# Fitting a minibinder to a tRNA-binding domain

How do you cover a patch of oily side chains when charged ones lie all around it? A binder has to displace water from the first kind without leaving the second buried and unpaired. That was the problem posed by our target, the tRNA-binding domain of the phenylalanine–tRNA ligase beta subunit from Pseudomonas aeruginosa.

The target sequence: AGAFSGVVVGEVLSTEQHPDADKLRVCQVSNGSETFQVVCGAPNVRAGLKIPFAMIGAELPDDFKIKKAKLRGVESFGMLCSAKELQISEENAGLLELPADAPVGQDVR

The starting minibinder, 92 residues long: SPADLLMAGVSEGSNLFLGLIMLMLTQAEEHARRAPGNRRIRRIARKLMRALEELVDAYEEGDERKMRRIARRVKRYADEFDAEVAAYEAAQ

Computed backbone of the complex, before any changes:
């Protein structure tokens, strides 16, 4: 079991470029019941991707608590995670890609 | 701390780095808003927020050396910010 909580299988429904930060994407992410706007800088984020979605209130390793945030006027309601950020492995080049059939909304642990 | 994790993440260029910046900006804005008459908190919050914005710019540029330099400044300001917030709360 990992040292994290509040992380579910999310699905990226769409992405668009952040209006004021060229390397950032503004993403619409589903947890199975609601859709959340999330700002993400990972190179592999794309529509259709299943990923670990740390919702508001999630706790990541090292006492990293997920709160609502804003970057240059664009709000972000969670975080999309890499394997390293969840301490599942040292892989940190991009988001942890979950299987296409991963059940959206289910606890990732 | 968030600032310590930020320093560690600079060399990796990780998604964690961006999340930490957003959290620190949000916290600085919130504390400045909650203590409107406290010039010390407002001053250090502005310095911290500006340094964090510079760090976003360095990230956009892909300039890792600049990112490390700015991240060290962010760490210094974050420590000062935390100290000022603690002092304010103790005086309540």

All the structures and binding effects here were predicted by computer, and none was measured. Each candidate carried swaps in the working design, meaning the best binder so far, and only a beneficial candidate replaced it.

## Helices 2 and 3 against the target

We begin with E to M at position 60, in helix 3. The glutamate lay against the target's A21, D22 and K23, hydrogen bonding to the backbone of the latter two. The swap was predicted to be neutral. Methionine kept contact with A21 and K23, and losing the hydrogen bonds may have been offset by removing a negative charge beside D22.

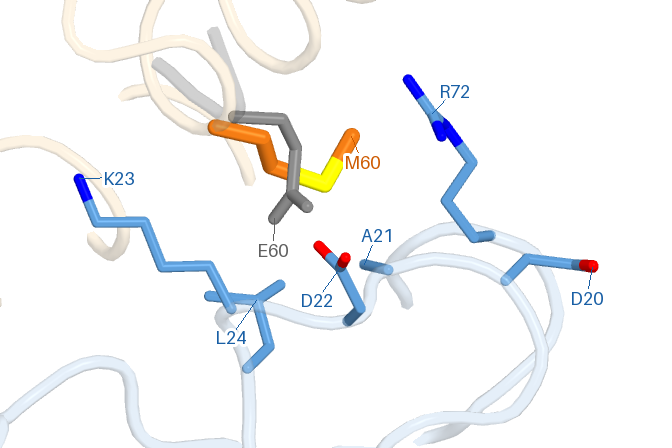
E to M at position 60 near target D22 and K23, with the old side chain gray, the new one orange and target residues blue. Here and below, any dashes link polar atoms that lie close in one sampled model; the text goes by what most predictions agree on, which may be fewer bonds.

Next came N to T at position 15, L to Y at position 16 and T to W at position 26. The leucine rested on the target's E85, while the asparagine grazed G41 and A42 and the threonine grazed K68 through K70. This candidate was less likely to bind, by the model. It had no reliable placement on the target. Added bulk may have interfered, but no swap could be singled out.

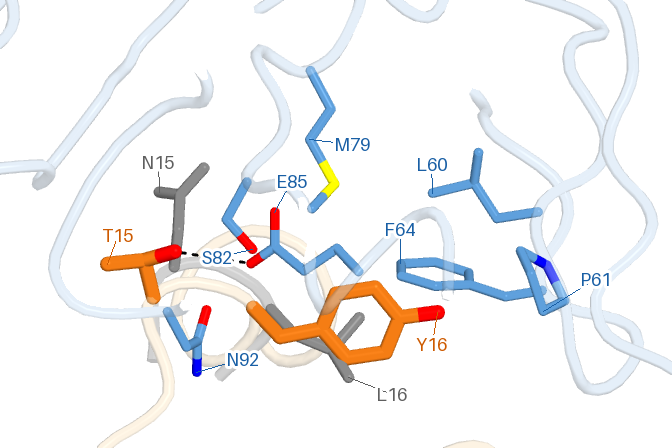
N to T at position 15 and L to Y at position 16, with target F64, M79 and E85.

What about L to V at position 18, where leucine touched the target's L24? That was predicted to be beneficial, and it became the working design. Valine met both L24 and G41, and the binder's L16 gained the target's A42, G94 and L95. Perhaps the shorter side chain let helix 2 settle differently in this setting.

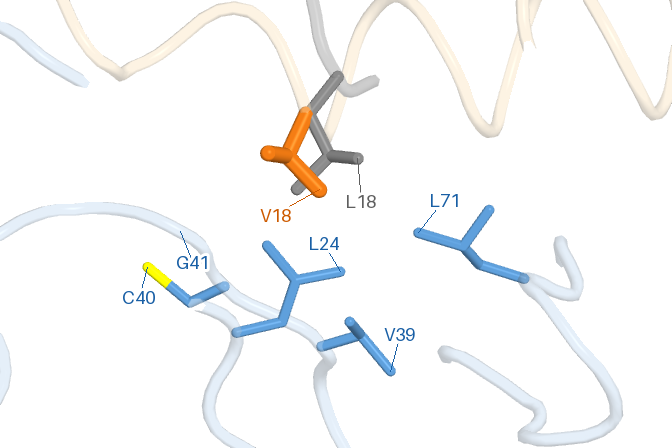
L to V at position 18, with target L24 and G41.

Then came S to P at position 14, where serine touched the target's N92 and hydrogen bonded to its backbone. The prediction was neutral. Proline, which cannot donate that bond, lay against the target's G41, A42 and P43 instead, apparently an even trade.

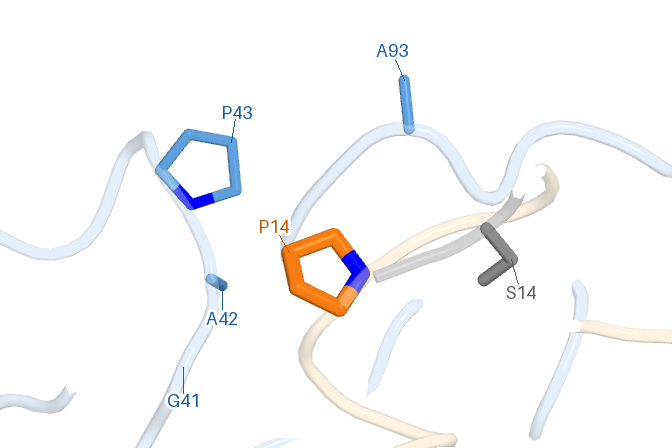
S to P at position 14, with the old binder overlaid on the new pose beside target G41, A42 and P43.

E to W at position 61 replaced a glutamate that only brushed the target's K23. By the model, binding was about as likely as before. Tryptophan found no lasting partner, suggesting that this position lay outside the main interface.

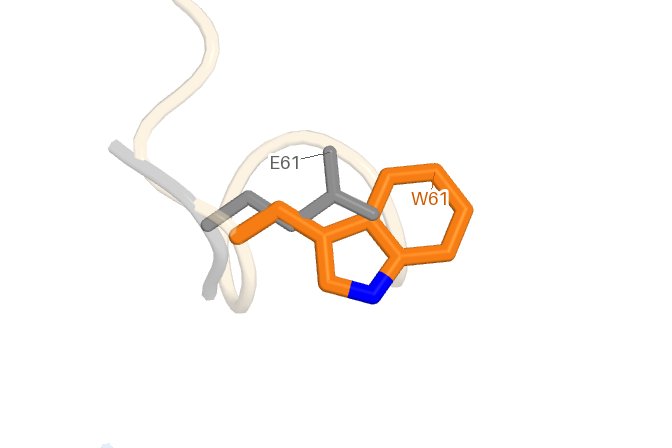
E to W at position 61, with no target residue near enough to draw.

Now consider V to Y at position 18, where valine sat against the target's L24 and G41. This was predicted to be deleterious. Tyrosine reached L24, V39 and L71, but the binder's E53 lost its salt bridge to target R72, and the binder's Y59 lost contacts with target L24 and G41. The large ring probably found room at the expense of helix 3.

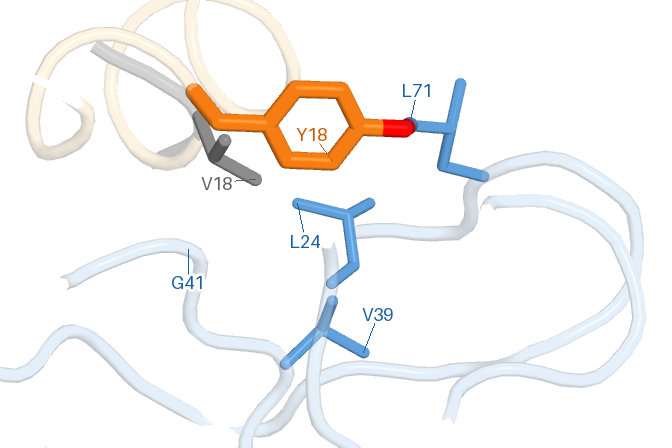
V to Y at position 18, with target L24, V39 and L71.

The next candidate paired M to S at position 22 with Y to Q at position 59. Methionine touched the target's V39, L71 and S76, while tyrosine lay on K23 and L24 and hydrogen bonded to the G41 backbone. Together they were predicted to be neutral. Serine only skimmed the target, and glutamine kept just K23. New contacts from the binder's L5 to target K84 and E85 may have compensated.

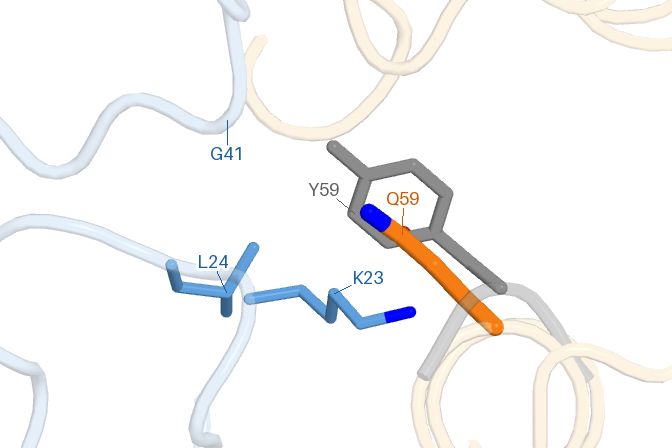
Y to Q at position 59, with target K23, L24 and G41.

Y to W at position 59 replaced that same tyrosine beside the target's K23, L24 and G41. The model found binding neither more nor less likely. Tryptophan touched all three and kept a backbone hydrogen bond to K23, so either ring seemed to serve.

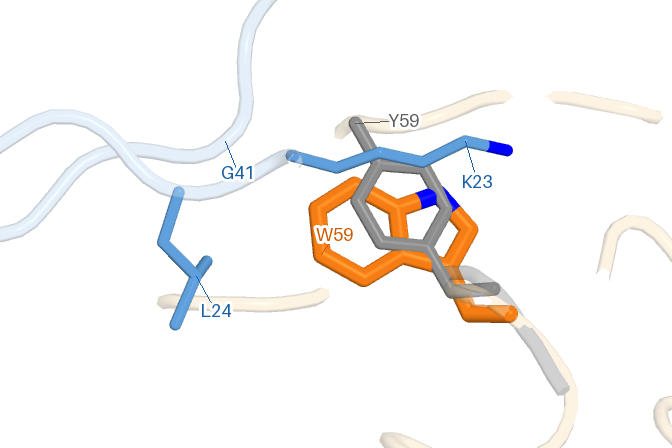
Y to W at position 59, with target K23, L24 and G41.

## The target's F64 patch and its surroundings

Take L to I at position 5 together with G to F at position 19. Leucine touched the target's F64, and glycine scarcely reached M79. The pair was predicted to be beneficial and was carried forward. The binder shifted, with phenylalanine now covering the target's F64, I66, A69 and M79, while isoleucine only grazed F64. Burying that oily patch under a ring was the likeliest reason, although neither swap was tried alone.

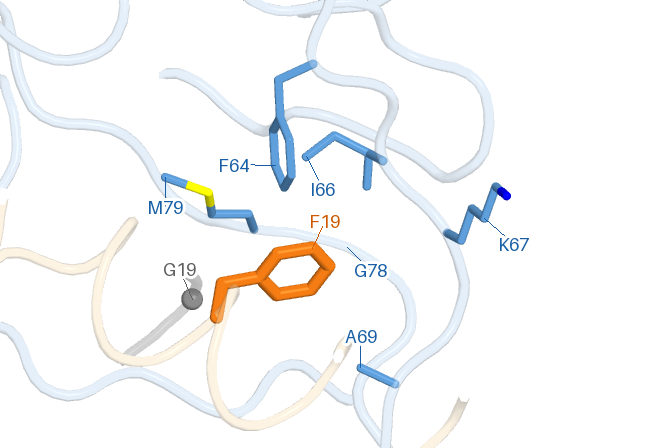
G to F at position 19, with target F64, I66, A69 and M79.

Three swaps followed: M to Y at position 22, L to K at position 23 and E to H at position 60. Methionine contacted the target's V39, K70, L71 and S76, leucine contacted F64, and glutamate held the backbone of D22 and K23. This candidate was far less likely to bind, by the model. No dependable pose emerged, so crowding at position 22 or a charge beside target F64 remained guesses.

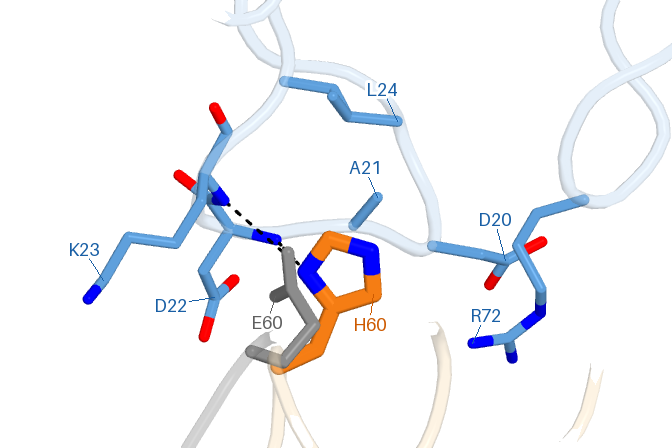
E to H at position 60, with target A21, D22 and K23.

G to N at position 13 and Y to F at position 88 changed two residues with no stable target contact. They were predicted to be neutral. Neither replacement engaged the target, which probably explained why little changed.

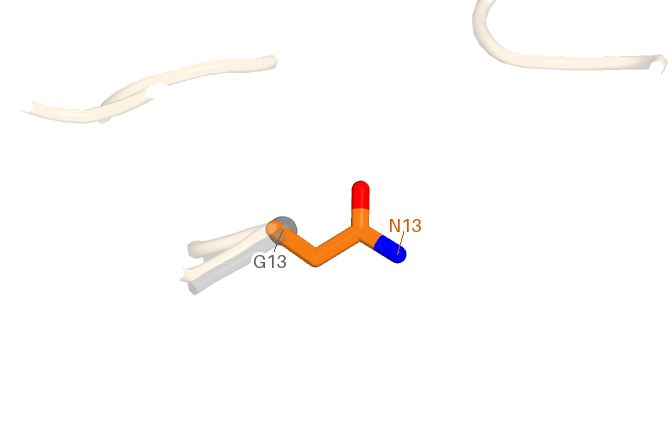
G to N at position 13, with no target residue near enough to draw.

Then came L to M at position 16 and E to Q at position 53. Leucine lay against the target's F64, M79 and E85, and glutamate formed a salt bridge with R72. The model made this candidate less likely to bind. Methionine kept the same partners, whereas glutamine offered R72 hydrogen bonds without an opposing charge. That pointed toward the lost salt bridge, without clearing methionine.

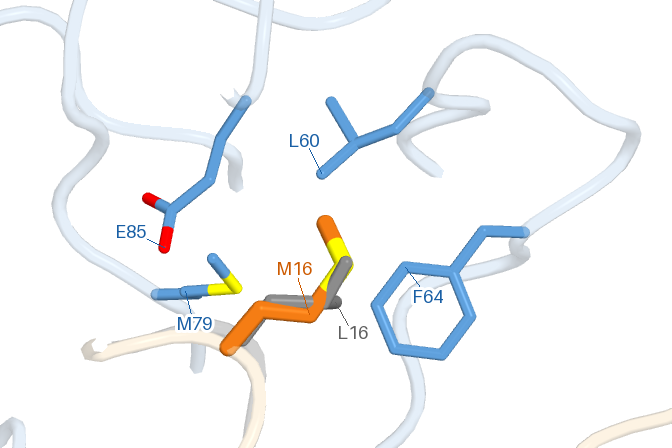
L to M at position 16, with target F64, M79 and E85.

Another candidate combined M to W at position 22 with E to H at position 60. These replaced the methionine beside the target's V39 and L71 and the glutamate bonded to its D22 and K23 backbone. The predicted effect was strongly deleterious, and the binder could not be placed with confidence. Both positions had tolerated other swaps earlier, so the incoming rings may have been the trouble, but their effects could not be separated.

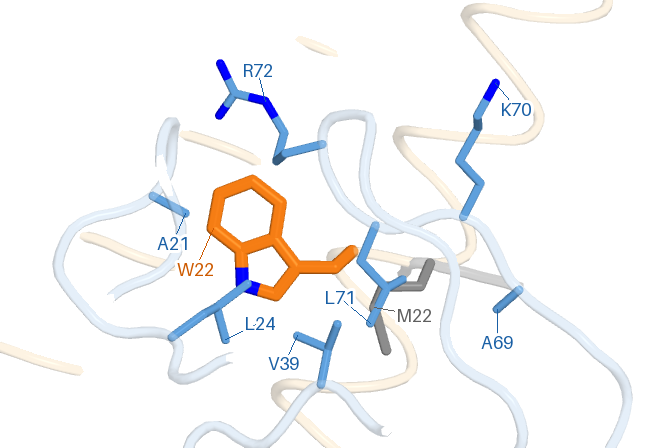
M to W at position 22, with target V39, K70 and L71.

## The polar edges, near the target's E85 and R72

S to K at position 14 arrived with E to W at position 61. Serine now hydrogen bonded to the target's E85, and glutamate lightly touched K23. The combination was predicted to be deleterious. Lysine found no steady partner, despite the nearby acid, and tryptophan merely brushed K23. Since tryptophan alone had been neutral in an earlier design, lysine was the likelier cause.

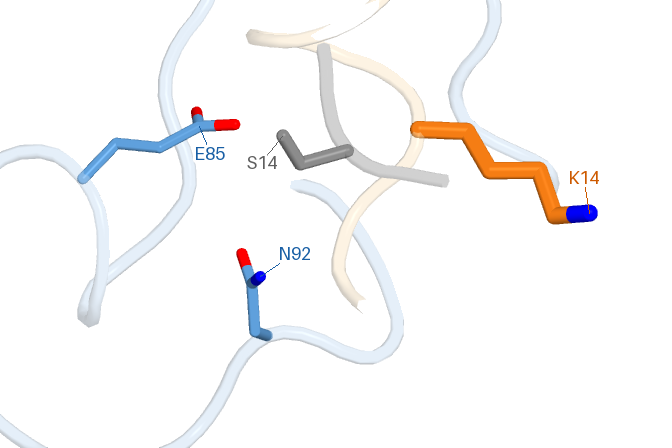
S to K at position 14, with target E85 and N92.

Next were G to N at position 13, V to L at position 18 and L to Q at position 25. Glycine had no regular partner, valine touched the target's L24, and leucine grazed L71. By the model, this candidate was more likely to bind, and all three swaps were kept. The restored leucine met the target's L24 and C40, while the other two made only glancing contacts. The binder's N15 also gained a hydrogen bond to target E85.

Remember that valine had beaten leucine earlier. The preference may have changed when the pose shifted, or the accompanying swaps may have supplied the gain.

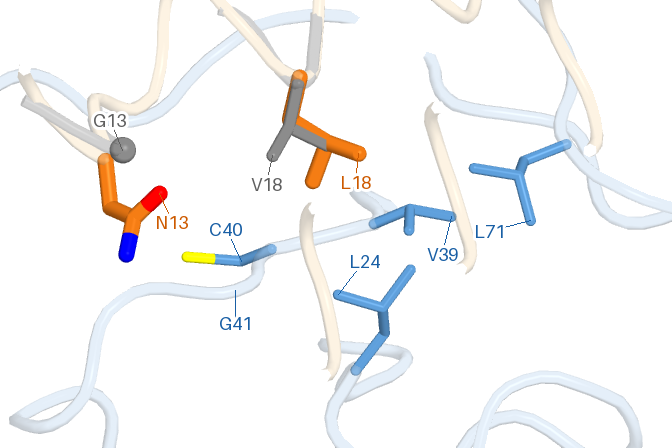
V to L at position 18 and G to N at position 13, with target L24, C40 and G41.

S to P at position 14 then returned, alongside F to L at position 81. By now serine only skimmed the target's E85 and N92, and phenylalanine had no lasting target contact. The pair was predicted to be beneficial and entered the working design. Proline skimmed the same residues and leucine stayed off the interface, so the contacts did not explain the gain.

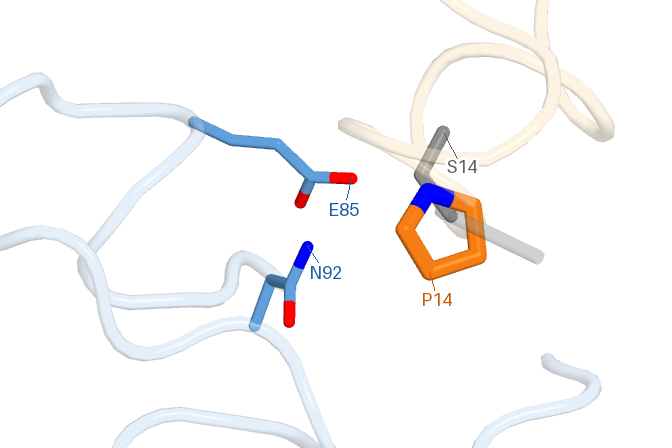
S to P at position 14, with target E85 and N92.

What about E to Q at position 12 with N to G at position 13? Glutamate formed a salt bridge with the target's K84 and a backbone hydrogen bond with N92, while asparagine rested on E85. The prediction came out neutral. Both replacements made only faint contact, but a new backbone hydrogen bond from the binder's S11 to target K84 may have made up the difference.

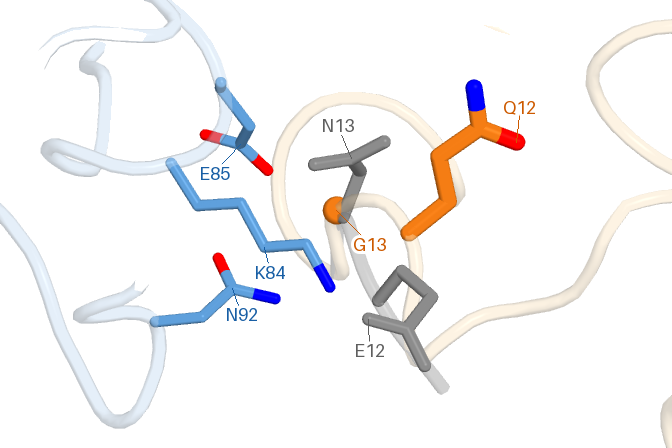
E to Q at position 12 and N to G at position 13, with target K84, E85 and N92.

Across the interface came V to E at position 56 and E to R at position 60. Valine lay on the target's L71 and R72, and glutamate bonded to the D22 and K23 backbone. Binding became far less likely, by the model. The new glutamate paired with target R72 and the arginine with target D22, but that arginine also sat near R72's positive charge, and contacts at the opposite edge were lost. Repulsion and poorer seating plausibly outweighed the new salt bridges.

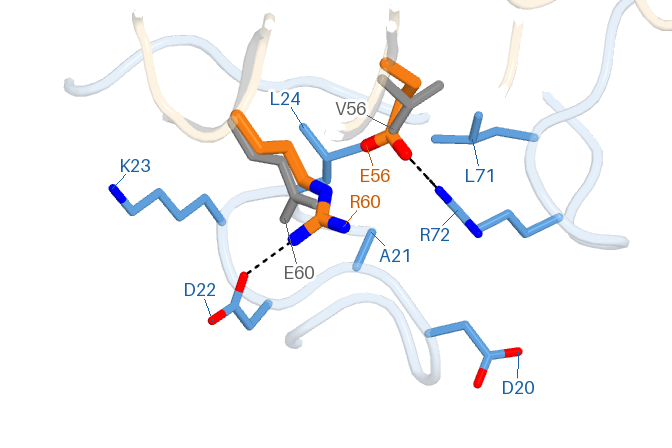
E to R at position 60 and V to E at position 56, with target D22, L71 and R72.

E to Q at position 12 was also combined with T to D at position 26. Glutamate paired with the target's K84, and threonine hydrogen bonded to the K70 backbone. This was predicted to be strongly deleterious. Glutamine hydrogen bonded to K84 and aspartate formed a salt bridge with target K67, while the binder's L18 and M22 lost target C40 and V39, respectively. Because glutamine had been tolerated in another pairing, suspicion fell on aspartate pulling helix 2 out of place, though it was never tried alone.

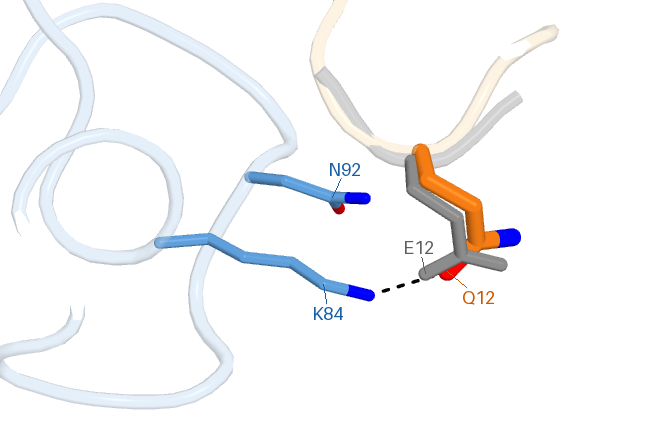
E to Q at position 12, with target K84 and N92.

## The whole interface

The best design was the candidate that added proline at position 14 and leucine at position 81. It also carried I5, N13, F19 and Q25, with position 18 back at leucine. By the model, it was far more likely to bind than the start, and its interface was predicted with confidence.

Its sequence: SPADILMAGVSENPNLFLFLIMLMQTQAEEHARRAPGNRRIRRIARKLMRALEELVDAYEEGDERKMRRIARRVKRYADELDAEVAAYEAAQ

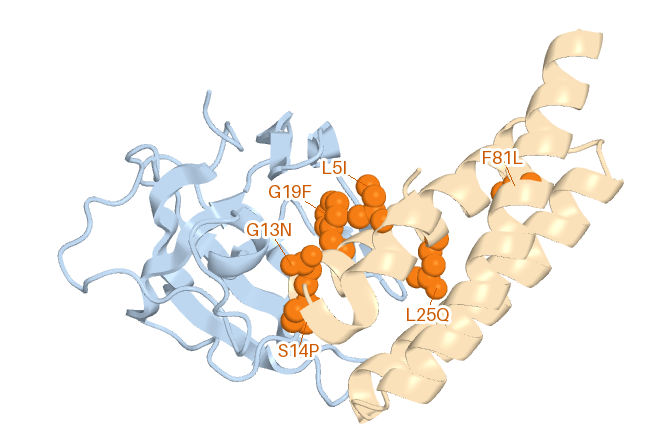
The final complex, with the target pale blue, the binder pale orange and side chains that differ from the start as orange spheres.

So what did this target want? At the center, the predictions favored a hydrophobic face on helix 2. The binder's L16, F19, L20 and L23 gathered around target F64, with the aromatic ring extending across I66, A69 and M79. The binder's flexible M22 lay against target V39 and L71, and position 18 suited an aliphatic side chain, valine or leucine, beside target L24.

At the edges, they favored the binder's acidic E53 and D57 facing target R72, with a nonpolar V56 alongside, and the binder's T26 and E60 hydrogen bonding to target backbone. The binder's N15 bonded to target E85, and its E12 and E29 paired with target K84 and K70. Binder positions 59 and 61 were more forgiving.

The predictions argued against tyrosine at position 18. Less directly, because the swaps came in groups, they disfavored large rings at position 22, lysine at 14 or 23, aspartate at 26, losing the charge at 53, adding one at 56, and histidine or arginine at 60. Extra salt bridges brought no predicted benefit when the surrounding packing was lost.